# Substitutions in a minibinder against elongation factor Ts

The target is elongation factor Ts from Actinomycetes.

Target sequence: MANFTAADVKKLRELTQAGMMDCKKALTETDGDFDKAVELLRVKGAAKAAARGAERETAAGLVATAGNALVELKSETDFVAKNEDFIAKAQQIAEVANSVKAADTAALKAAELDGKTVGEVVEDLAITIGEKIELGDVAYFEGTTVTYMHKRAADLPPAVGVLVEFEGDEAAARAAAMQIAAMKAQYLTREEVPADLVESERSIAEQKTREEGKPEQAIAKIVEGRLGGFYKEIVLLEQESVTESKKSVKAVLDAAGTTVKRFARFEVGA

Starting minibinder: DDDEEFEDQIRFARQLLNYMRRHLGDDFREEMEERAEFLEELAEEREEARRKGEDPEDFEEFLFDLTEDLEEFYFEFRRRQR

All structures and binding effects described here are computed, and none has been measured.

## Helix 1 and the flanking contacts

Round 1 makes R22Y/E37D in the binder. Arg22 forms a salt bridge with target Glu240 and lies against Ser245, while Glu37 has no stable partner. Predicted binding is essentially unchanged, and the starting sequence remains the working design. Tyr22 keeps only the Ser245 contact, suggesting that the salt bridge is dispensable.

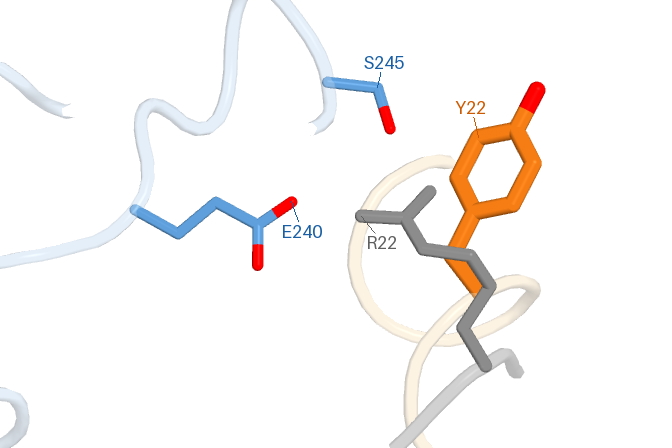
R22Y beside target Glu240 and Ser245, with the old side chain in gray, the new in orange and target residues in blue. Throughout, dashed lines are the polar contacts of just the one model drawn; the text counts only contacts that most of the models share.

Round 2 introduces F12S/F64Y/Y74R. Phe12 rests on target Met178, Ala182, Val242 and Thr243, Phe64 on target Lys151, and Tyr74 on target Met183. The variant is predicted to bind far more weakly and is dropped. It cannot be placed reliably on the target. Serine may leave a largely nonpolar patch uncovered, although the other substitutions could contribute.

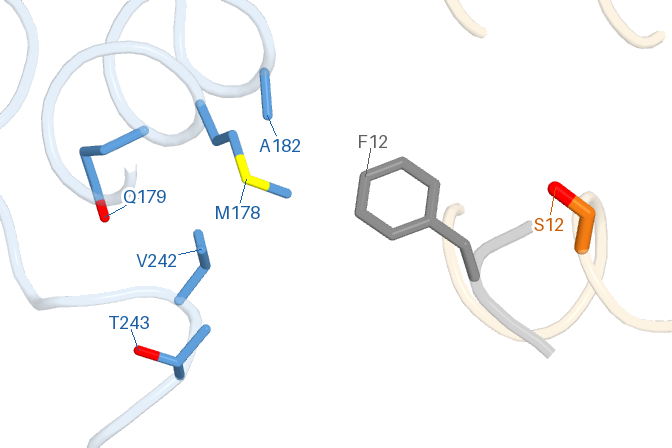
F12S with target Met178, Gln179, Ala182, Val242 and Thr243.

In round 3, F12N/D65L/R82N alters Phe12 together with Asp65, which pairs with target Arg13 and touches Met20, and Arg82, which pairs with target Glu201 and Glu233. Much weaker binding is predicted, and the variant is rejected. No dependable pose emerges, so the loss of the ring cannot be separated from the loss of the charges.

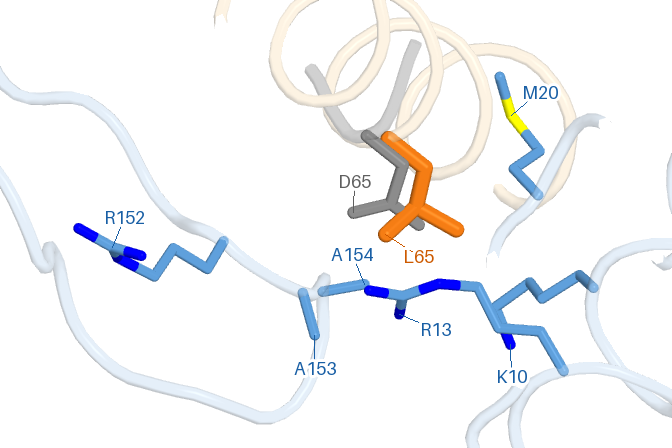
D65L near target Lys10, Arg13, Met20 and Arg152 to Ala154.

Round 4 tests Q15L/D58I. Gln15 lies against target Val242 and Thr243, and Asp58 forms a salt bridge with target Lys10. This pair is predicted to bind more tightly and becomes the working design. Leu15 adds a contact with target Met178, while Ile58 covers target Ala6, Ala7 and Lys10. Burying more nonpolar surface probably outweighs the lost bridge, though neither substitution is tested alone.

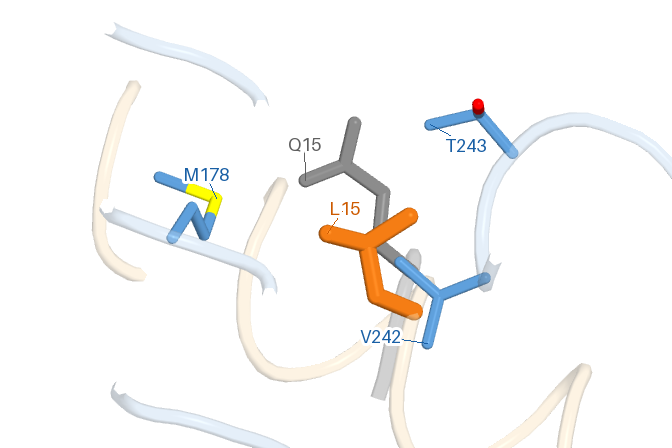
Q15L with target Met178, Val242 and Thr243, the old binder overlaid on the new pose.

## Helix 3 and the surface around target Met178

Round 5 applies R11E/F64V. In the working design, Arg11 touches target Met178, and Phe64 lies along the target loop from Lys151 to Ala154. Tighter binding is predicted, and both substitutions are carried forward. The new residues keep the same partners, while binder Glu61 now reaches target Ala154 and binder Glu68 reaches target Arg152. The smaller valine may let helix 3 settle against the loop, and glutamate may better suit the nearby target Arg174.

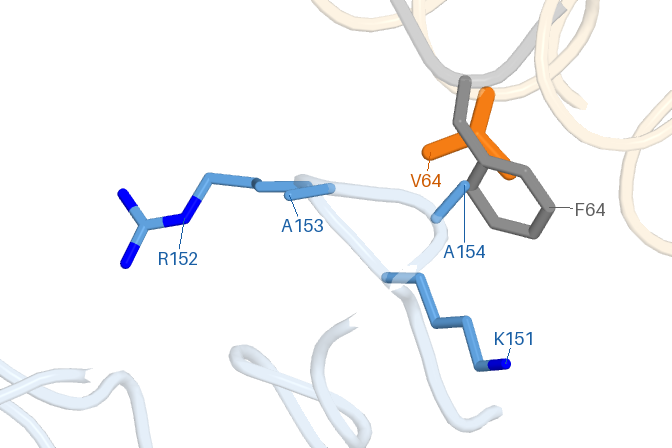
F64V beside the target loop from Lys151 to Ala154.

Round 6 brings D69V/R82T. Asp69 touches target Met21, and Arg82 pairs with target Glu233. The result is predicted to bind more weakly and is set aside. Val69 finds no lasting partner, and Thr82 trades the salt bridge for a backbone hydrogen bond to target Lys208. These losses, or the looser packing of helix 3 on target Ala6, Ala7 and Met20, may be responsible.

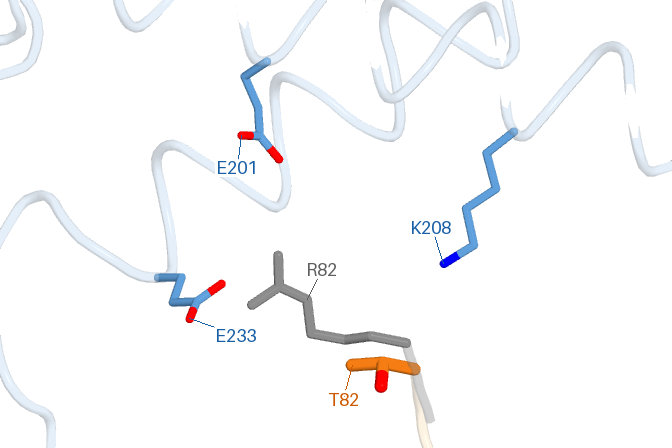
R82T with target Glu201, Lys208 and Glu233.

In round 7 the substitutions are E11L/L16M. Glu11 contacts target Met178, and Leu16 only grazes target Met183. The variant is predicted to bind about as tightly as the working design, which stays in place. Leu11 retains its partner and Met16 sits more fully on target Met183, but the added nonpolar contact apparently brings little.

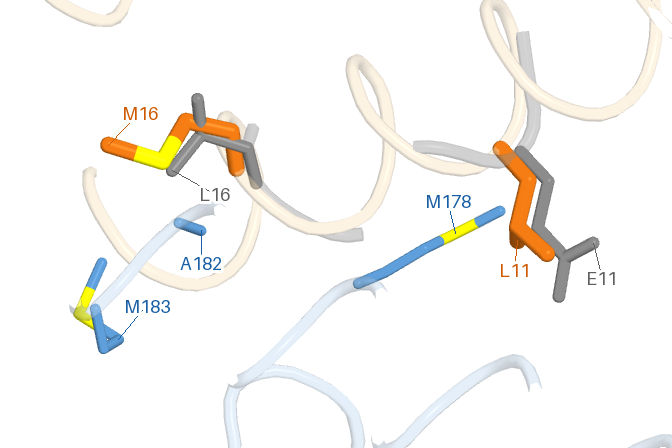
E11L/L16M with target Met178, Ala182 and Met183.

Round 8 combines F12N/I58E/V64H. Phe12 now nestles among target Tyr148, His150, Met178, Ala181 and Ala182; Ile58 covers target Ala6, Ala7 and Lys10; and Val64 lines the target's Lys151 loop. Predicted binding is far weaker, and the combination is discarded. No trustworthy pose is found, plausibly because nonpolar packing residues all turn polar at once.

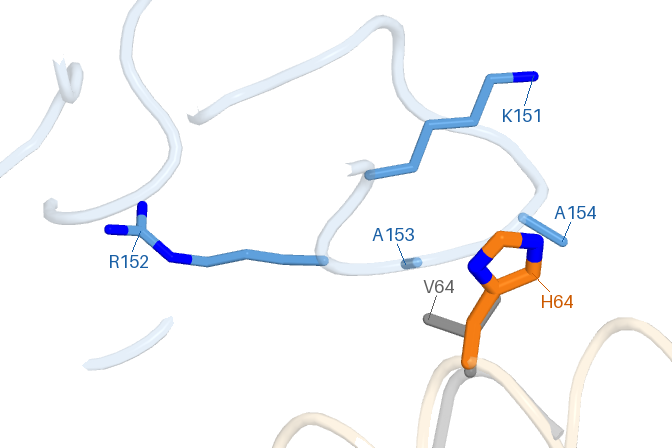
V64H with target Lys151, Arg152, Ala153 and Ala154.

Round 9 makes F12Q/L16M, replacing the same Phe12 ring and the leucine that skims target Met183. This variant is predicted to bind far more weakly and is not kept. Met16 touches target Ala182 and Met183, but Gln12 loses target His150 and Ala181, and binder Glu71 loses its hydrogen bond to that histidine. Since L16M was tolerated in round 7, F12Q is the likely cause: a flexible amide seems a poor substitute for a broad ring in this pocket.

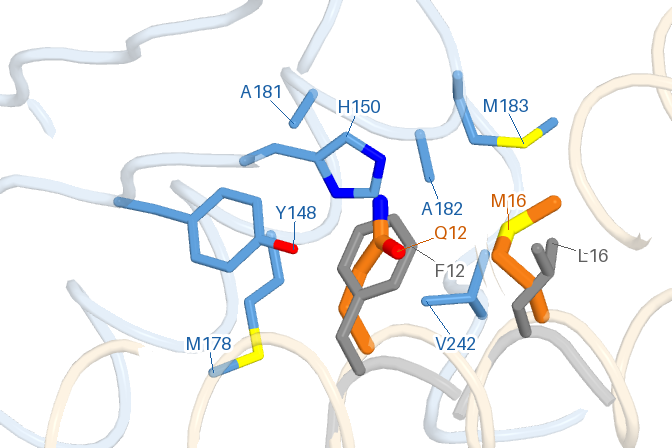
F12Q/L16M with target Tyr148, His150, Met178, Ala181 to Met183 and Val242.

## The surfaces around target Met183 and Met20

Round 10 introduces Y19F/D55N/E68D. Tyr19 lies on target Met183, Glu240 and Val242, Asp55 has no stable partner, and Glu68 touches target Arg152. The variant is predicted to bind more tightly and takes over as the working design. Phe19 keeps the same partners, Asn55 stays free, and Asp68 draws back from target Arg152. Binder Glu11 gains a salt bridge with target Arg174. That bridge or the removal of a hydroxyl from a nonpolar site may help, but the contacts single out no substitution.

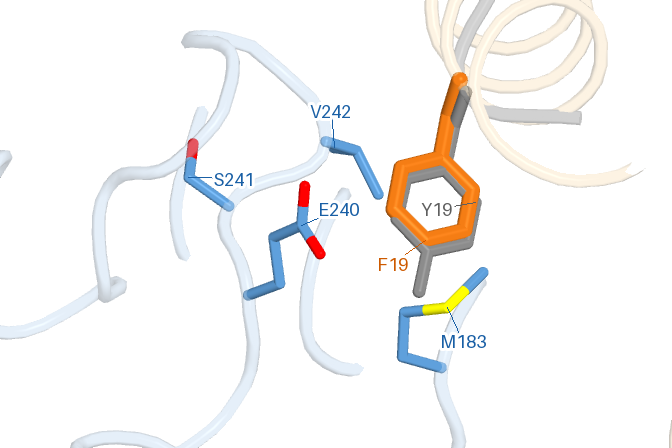
Y19F with target Met183, Glu240, Ser241 and Val242.

Round 11 tests E60Y/D69E. Glu60 makes no persistent contact, and Asp69 just brushes target Met21. No appreciable change in binding is predicted, so the working design stands. Tyr60 reaches target Ala154, while Glu69 pairs with target Arg13, touches Gly19 and Met20, and hydrogen-bonds to the Met20 backbone. The cost of drawing a charge out of water, or binder Leu66 leaving target Met20, may offset these gains.

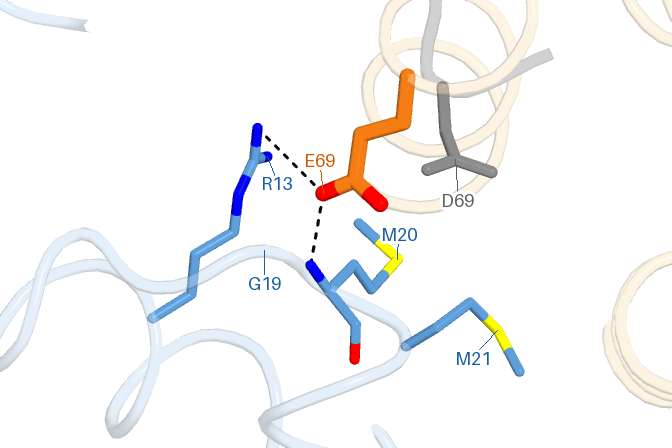
D69E with target Arg13, Gly19, Met20 and Met21.

In round 12, E57Y/F62A replaces Glu57, which has no regular partner, and Phe62, which rests on target Ala6, Val9 and Lys10. Weaker binding is predicted, and the pair is dropped. Tyr57 scarcely reaches target Ala154, and Ala62 makes only glancing contacts. Binder Phe38 picks up target Ala6 and Val9, but apparently cannot make up for the missing ring.

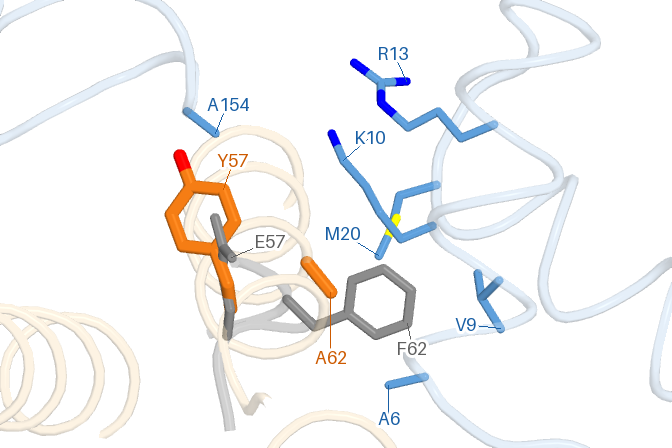
F62A/E57Y with target Ala6, Val9, Lys10, Arg13, Met20 and Ala154.

Round 13 applies F19Q/R35Y. Phe19 covers target Met183, Glu240 and Val242, while Arg35 touches target Met21 close to the like charge of target Lys25. The variant is predicted to bind much more weakly and is rejected. Tyr35 keeps its methionine contact without the charge, whereas Gln19 retains only target Met183. Lost ring packing is the likelier explanation, and new salt bridges elsewhere do not compensate.

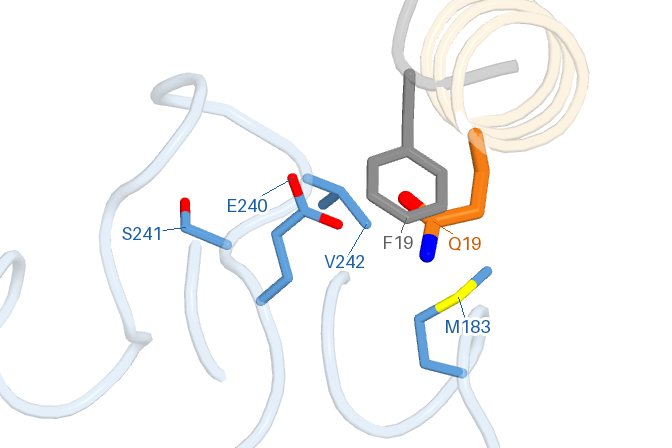
F19Q with target Met183, Glu240, Ser241 and Val242.

Round 14 makes D68E/Y74F. Asp68 is at the edge of contact with target Arg152, and Tyr74 lies on target Met183. This pair is predicted to bind more weakly and is not adopted. Glu68 regains its contact with the arginine and Phe74 keeps the methionine, so the local packing does not explain the decline. The loss of binder Glu11's bridge to target Arg174 may contribute.

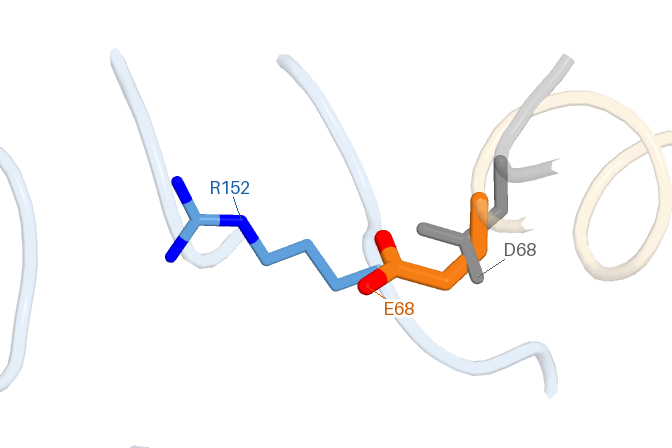
D68E beside target Arg152.

Round 15 tries F62A/E71D. Phe62 sits on target Ala6, Val9 and Lys10, and Glu71 touches and hydrogen-bonds to target His150. Binding is predicted to weaken, leaving the working design unchanged. The shorter Asp71 loses the histidine. As in round 12, Ala62 hardly reaches the target, and neighboring binder residues Ile58, Glu61 and Leu66 lose contacts, suggesting that the ring helps seat helix 3.

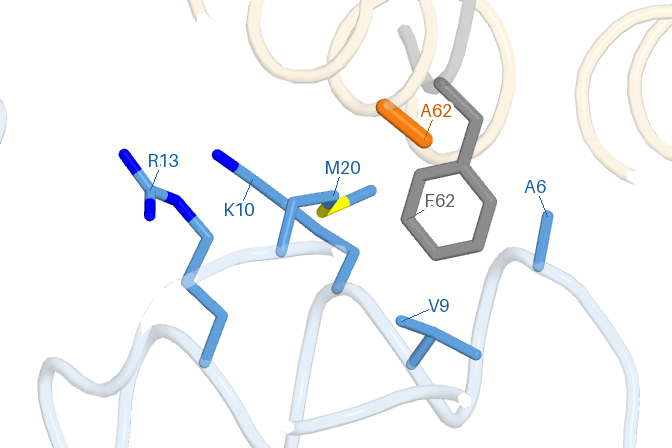
F62A with target Ala6, Val9, Lys10, Arg13 and Met20.

Round 16 combines F12G/F19N/E34Y. Phe12 occupies the pocket by target Tyr148 and Met178, Phe19 covers the target's Met183 patch, and Glu34 pairs with target Lys25. Far weaker binding is predicted, and the variant is discarded. It yields no credible pose, probably because helix 1 loses both rings, and glycine may also loosen the helix.

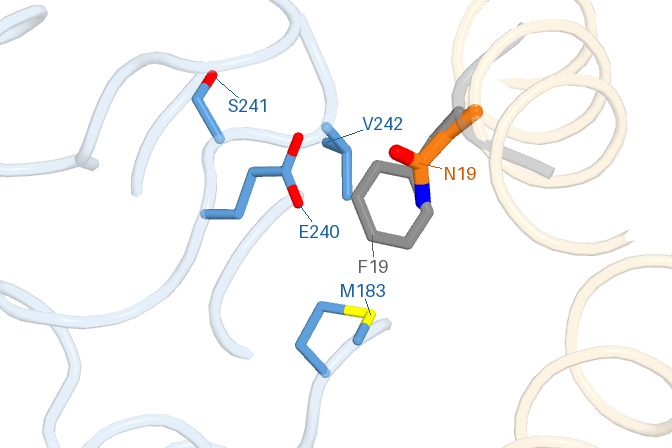
F19N with target Met183, Glu240, Ser241 and Val242.

## The interface as a whole

The best design is that of round 10. It carries R11E/Q15L/Y19F/D55N/D58I/F64V/E68D and is predicted to bind far more tightly than the starting minibinder, with a confidently modelled interface.

Final minibinder: DDDEEFEDQIEFARLLLNFMRRHLGDDFREEMEERAEFLEELAEEREEARRKGENPEIFEEFLVDLTDDLEEFYFEFRRRQR

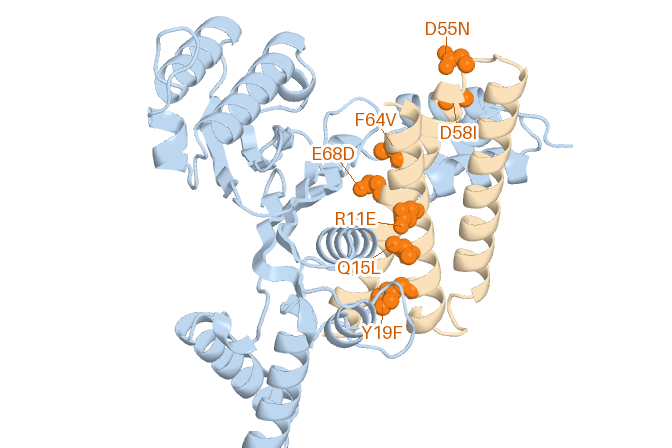
The final complex, with the target in pale blue, the binder in pale orange and side chains that differ from the start as orange spheres.

The predictions favor nonpolar packing on both sides of the interface. On binder helix 1, they favor Phe12 in the pocket of target Tyr148, His150, Met178, Ala181 and Ala182, and an aromatic ring at position 19 over target Met183 and Val242, with Leu15 between them. On binder helix 3, they favor Phe62 and Ile58 against target Ala6 to Lys10, and a compact valine at position 64 beside the target's Lys151 loop. Most of this evidence comes from grouped substitutions.

Around these sites, the best model pairs acidic binder residues with target Lys10, Arg13, Lys25, Lys151 and Arg174, binder Glu71 with target His150, and binder Arg78 and Arg82 with target Glu233. Extra peripheral contacts do not reliably improve predicted binding. The predictions argue most strongly against small or polar residues at binder positions 12 and 19, and also against trimming Phe62 to alanine.